The target is a 14-3-3 domain-containing protein from Chenopodium quinoa.

Target sequence: MASSSERYNIIYLAKLAALAERYDDMIDAMKKLVKNNIDLTAEERNLLSTAYKKVTEPKRESWKRLSTTKQKEDTIYKNETYIKCIQDYRNIVELDLANICYDVIILIDDHLLPFASCAESSVFYLKMAYQLAKEAFEVAMLELDDLGGKASSKDSKVILNLLRDNLTLWKAKNDERNL

Starting binder sequence: MSKEEKNIEKQEKEIEKILEKYEKKGIKISSSLILAILAVLLQIRIAVPASPAYKRILKRIKKILKR

All structures and binding outcomes described here are computed predictions, not laboratory measurements.

The first step mutates isoleucine 44 to leucine in the binder's second helix, and predicted binding stays about the same. Ile44 has no lasting contact with the target, and leucine only grazes the target's Asn166, so little changes at the interface. The starting sequence remains the working design.

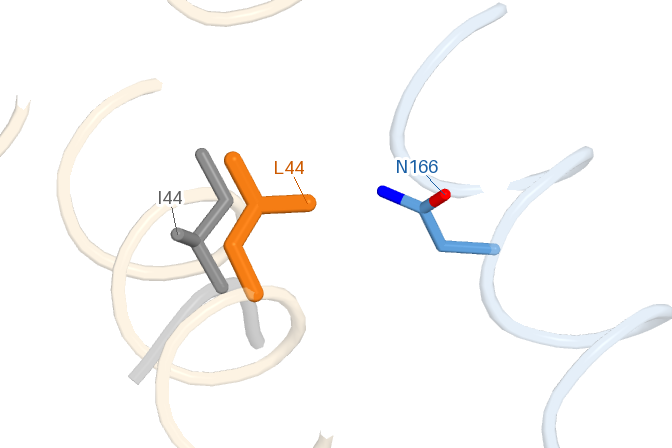
Isoleucine 44 to leucine beside target Asn166, with the old side chain in gray, the new one in orange and the target in blue. The close-ups each come from a single predicted structure, whose polar contacts are dashed; the text counts only contacts that most of the models share.

Changing leucine 65 to methionine, in the third helix, leaves the modelled interaction much as it was. Leucine rests against the target's Tyr102, while the longer methionine also reaches Ala98 and Asn99. Touching more residues brings no evident advantage, and leucine stays.

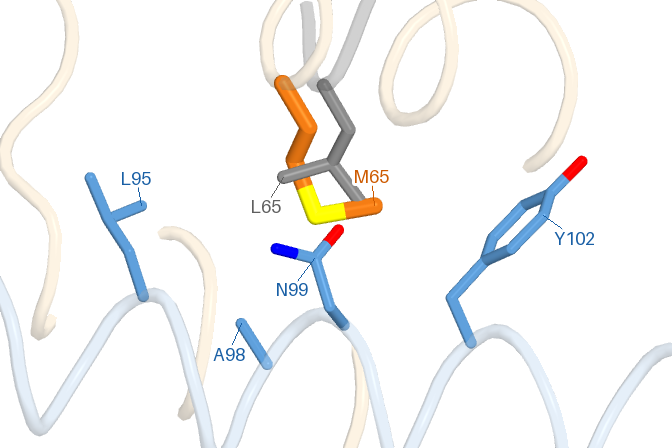
Leucine 65 to methionine, with target Leu95, Ala98, Asn99 and Tyr102.

In the first helix, isoleucine 18 to valine has no clear effect on predicted binding. Valine, one carbon smaller, still meets the target's Asp155 but loses Ile159. That loss may be tolerated because the binder's Leu33, Ala36 and Ile37 also cover Ile159. The mutation is not kept.

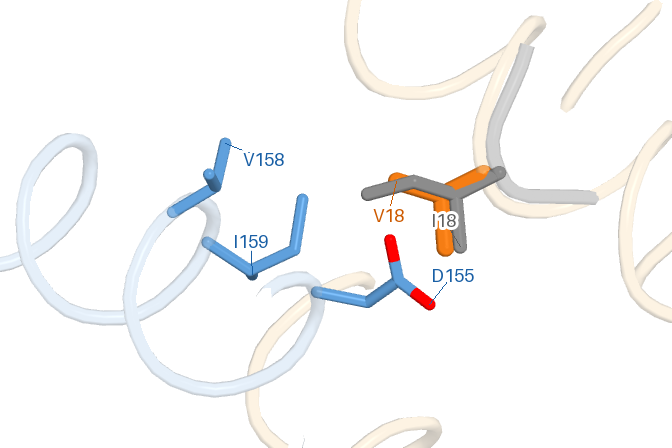
Isoleucine 18 to valine, with target Asp155, Val158 and Ile159.

Next comes isoleucine 61 to phenylalanine in the third helix, and the modelled interface neither improves nor deteriorates. The new ring lies against the target's Tyr102, which isoleucine only brushes. Meanwhile, binder Lys62 loses its contact with that tyrosine, and binder Ser31 stops packing against target Glu94. The gain and losses may cancel, and Ile61 is retained.

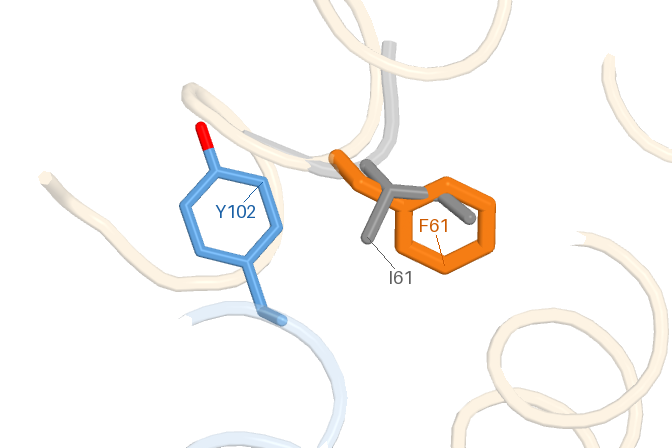
Isoleucine 61 to phenylalanine, with target Tyr102.

Mutating serine 32 to arginine, near the start of the second helix, leaves the predicted stability of the complex about level. Serine's backbone hydrogen bond to the target's Glu94 gives way to a salt bridge, and arginine also touches target Ala140 and hydrogen bonds to the backbone of Glu143. However, it brings positive charge near the target's Arg90, which may offset those attractions. Serine stays.

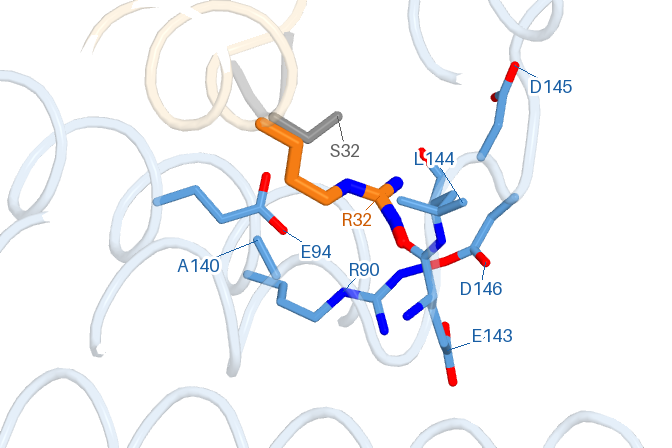
Serine 32 to arginine, with target residues including Arg90, Glu94, Ala140 and Glu143.

Toward the other end of that helix, isoleucine 46 to alanine is predicted to boost binding. Isoleucine contacts the target's Leu126, Tyr130 and Trp170, whereas alanine here keeps only Trp170, and binder Ser31 loses its packing against target Glu94. These losses do not explain the gain. One possibility is that the branched isoleucine crowds the site, while the small, helix-favoring alanine lets the helix settle more comfortably. Ala46 enters the working design.

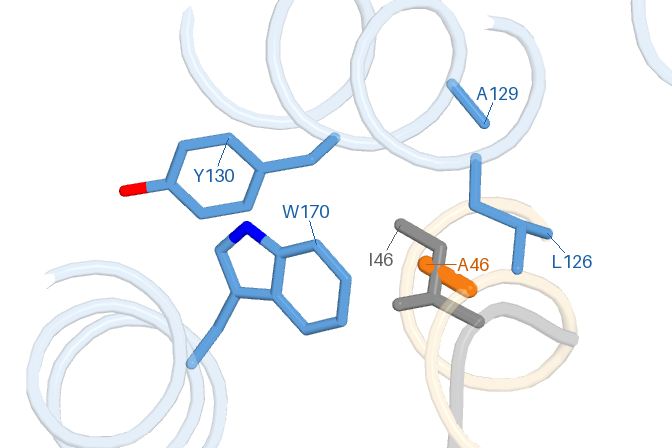
Isoleucine 46 to alanine, with target Leu126, Ala129, Tyr130 and Trp170.

The next step changes glutamate 4 to isoleucine in the first helix, and the modelled interaction gets stronger. Glutamate forms a salt bridge with the target's Lys173, while isoleucine only skims Lys173 and Leu169. Elsewhere, binder Ile15 now meets target Leu162, binder Ile18 meets target Val158, and the backbone of binder Ala46 hydrogen bonds to target Arg177, although binder Tyr54 stops packing against target Asp109. The benefit may therefore come from a small shift in how the binder sits. Ile4 joins Ala46 in the working design.

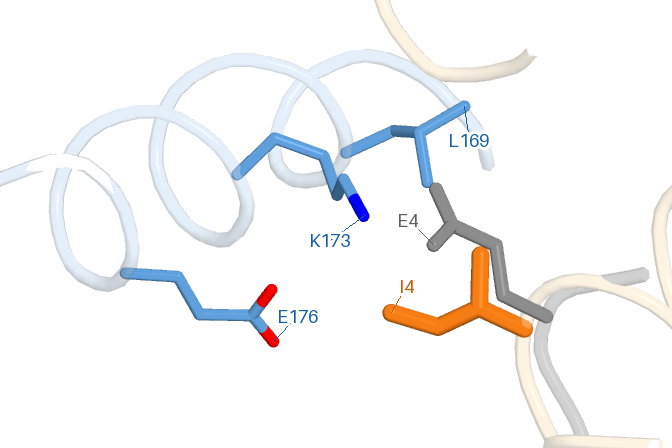
Glutamate 4 to isoleucine, with target Leu169, Lys173 and Glu176.

With tyrosine 54 to arginine, in the third helix, predicted binding is essentially unchanged. Tyrosine hydrogen bonds to the target's Asp109, but arginine finds no steady partner despite its complementary charge. Binder Arg45 also loses its packing against Asp109, while binder Leu35 and Val40 gain contacts with target Glu94 and Leu162, respectively. A nearby opposite charge does not guarantee a salt bridge, and Tyr54 remains.

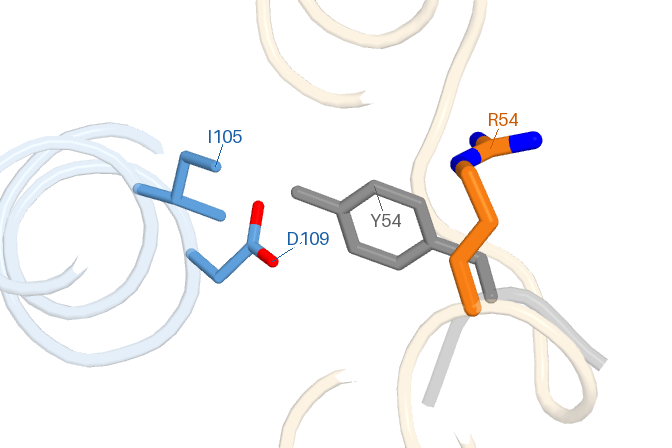
Tyrosine 54 to arginine, with target Ile105 and Asp109.

In the second helix, leucine 42 to lysine is predicted to destabilize the complex severely. Leucine fills a nonpolar pocket formed by the target's Cys101, Ile105, Ala129, Leu132 and Ala133. Lysine loses both alanines and gains no charged partner, so the likely cost is burying a charge away from water. The binder gains some packing elsewhere, but its hydrogen bonds from Ser31 to target Asn91 and from Ala46 to target Arg177 disappear. The working design keeps Leu42.

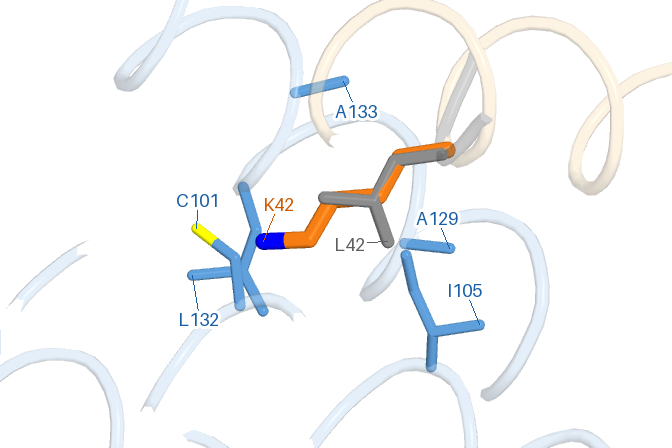
Leucine 42 to lysine, with target Cys101, Ile105, Ala129, Leu132 and Ala133.

Changing serine 31 to proline makes little difference to the modelled interaction. Serine hydrogen bonds to the target's Asn91 and Glu94, whereas proline simply nestles against those residues and Leu95. Proline is often tolerated at the beginning of a helix, as here, and its packing may compensate for the missing bonds. It is not carried forward.

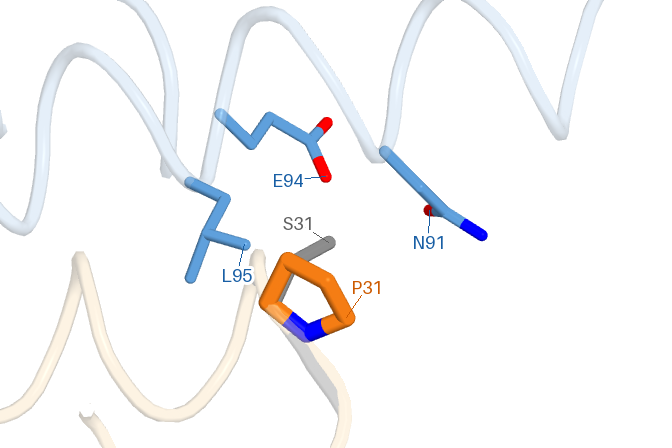
Serine 31 to proline, with target Asn91, Glu94 and Leu95.

Lysine 55 to arginine, in the third helix, is predicted neither to boost nor to diminish binding. Both side chains are positive and neither makes lasting contact with the target, which probably explains the indifference. Lys55 stays.

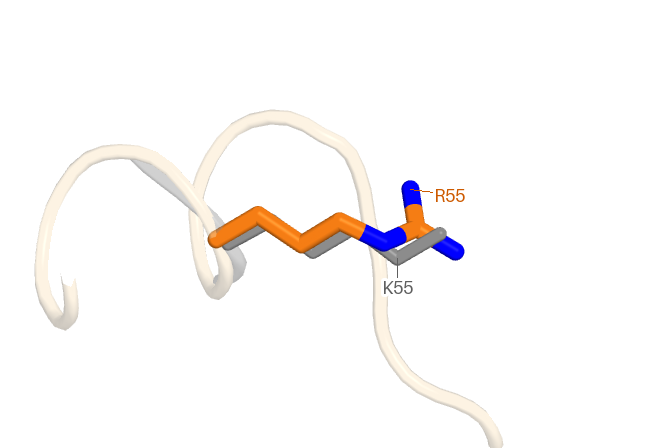
Lysine 55 to arginine, with no target residue near enough to be drawn.

The following step mutates serine 32 to alanine, and predicted binding holds steady. Both residues touch the target's Glu143 and hydrogen bond to its Glu94 through their backbone, so the serine hydroxyl appears dispensable. Binder Ser31 picks up a contact with target Leu95, but the working design is unchanged.

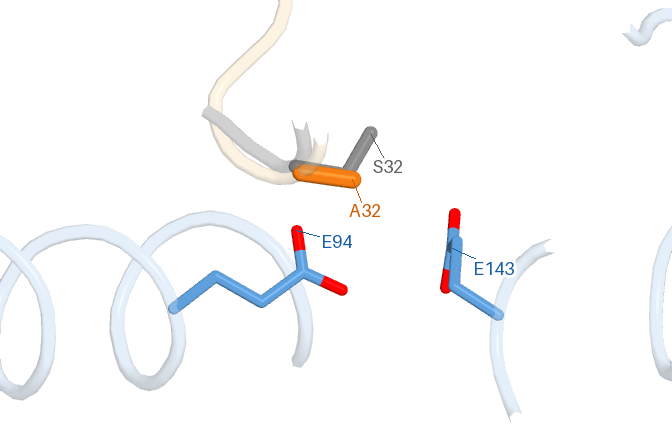
Serine 32 to alanine, with target Glu94 and Glu143.

In the first helix, glutamate 14 to methionine leaves the modelled interface no better or worse. Glutamate lightly touches the target's Val158 and Leu162, and methionine only grazes Val158. Binder Ile15 and Ile18 lose their respective contacts with Leu162 and Val158, while binder Ser31 gains target Leu95. This position seems too peripheral to reward a nonpolar side chain, and Glu14 is retained.

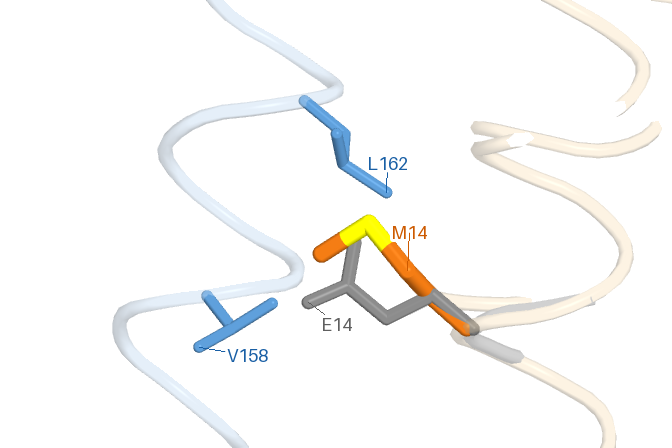
Glutamate 14 to methionine, with target Val158 and Leu162.

Mutating leucine 58 to isoleucine, in the third helix, gives a complex of similar predicted stability. Leucine spans the target's Tyr102 and Ile105, while the differently branched isoleucine keeps only Ile105. Binder Ser31 again gains target Leu95. Other binder residues still cover Tyr102, which may soften the loss. Leu58 remains.

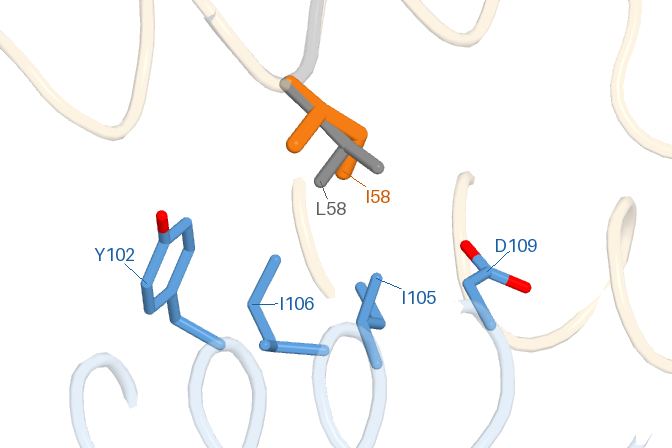
Leucine 58 to isoleucine, with target Tyr102, Ile105, Ile106 and Asp109.

One turn along, lysine 62 to methionine has no appreciable effect on the modelled interaction. Either side chain lies against the target's Tyr102, suggesting that this contact uses lysine's hydrocarbon stem more than its charge. The contact between binder Ser31 and target Leu95 appears here too, and the mutation is set aside.

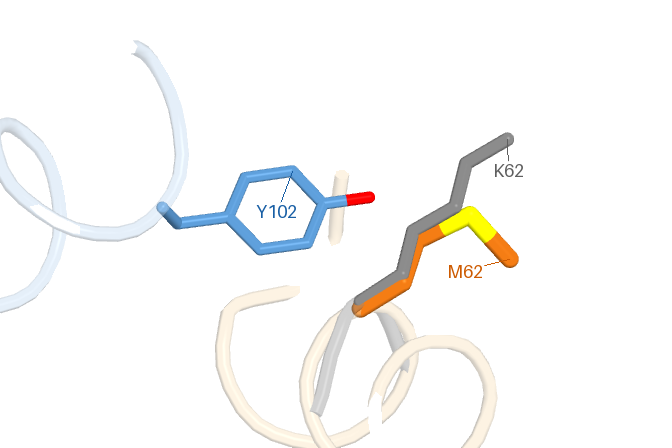
Lysine 62 to methionine, with target Tyr102.

With leucine 65 to asparagine, the modelled interface deteriorates. Asparagine gains a hydrogen bond to the target's Asn99 but gives up the packing against Tyr102. Nearby, binder Arg67 loses its own hydrogen bond to Asn99, its contact with Tyr102 and its salt bridge to target Asp103, although binder Ser31 gains target Leu95. Since methionine is tolerated at position 65, a sizeable nonpolar side chain probably helps hold the binder's tail in place. Leucine stays.

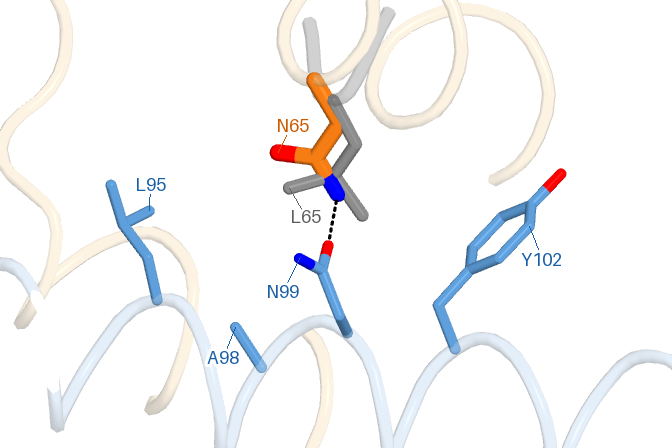
Leucine 65 to asparagine, with target Leu95, Ala98, Asn99 and Tyr102.

Changing serine 32 to valine leaves predicted binding about where it was. Valine preserves the backbone hydrogen bond to the target's Glu94 and extends its packing from Glu143 to Glu94, Ala140 and Leu144. Binder Ser31 gains target Leu95, but binder Leu33 and Ala36 lose target Asp155 and Ile159, respectively. The extra bulk seems merely to redistribute contact, and valine is not adopted.

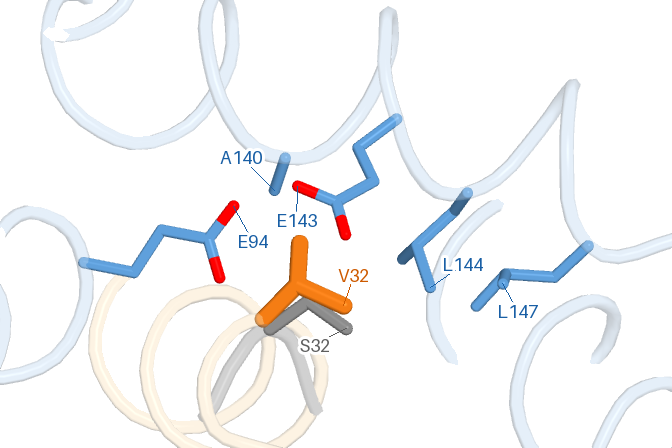
Serine 32 to valine, with target Glu94, Ala140, Glu143, Leu144 and Leu147.

The best design overall carries two mutations, isoleucine 46 to alanine and glutamate 4 to isoleucine. It is predicted to bind better than the starting design, and its interface is modelled with confidence.

Final binder sequence: MSKIEKNIEKQEKEIEKILEKYEKKGIKISSSLILAILAVLLQIRAAVPASPAYKRILKRIKKILKR

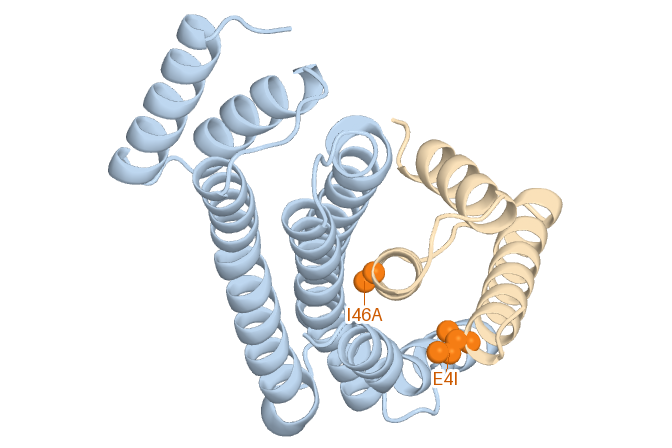
The whole final complex, with the target in pale blue, the binder in pale orange and the mutated side chains, Ile4 and Ala46, as orange spheres.

For this target, the predictions favor a binder whose second helix presents a nonpolar face. Leu35, Leu38, Val40 and Leu42 meet largely hydrophobic target surface, and Leu42 occupies a pocket where lysine is heavily penalized. Polar contacts accompany this core, with binder Gln43 bonding to target Asn166 and binder Arg45 pairing with target Asp109, though no step mutates either. At binder position 46, beside the target's Trp170, small alanine is preferred to isoleucine.

The other helices widen the interface. In the first, Ile8, Ile15 and Ile18 cover the target's Leu169, Leu162, Val158 and Ile159, while binder Lys21 and Tyr22 engage target Asp155. At binder position 4, the predictions favor isoleucine over glutamate, even at the price of a salt bridge. In the third helix, Leu58, Lys62 and Leu65 surround the target's Tyr102, with binder Arg67 adding polar links to target Asn99 and Asp103.

The predictions argue against a charge at binder position 42, a short polar side chain at 65 and branched bulk at 46. Binder positions 14, 18, 31, 32, 44, 54, 55, 58, 61 and 62 accept the substitutions tried without clear benefit, so added contacts alone are a poor reason to expect stronger binding.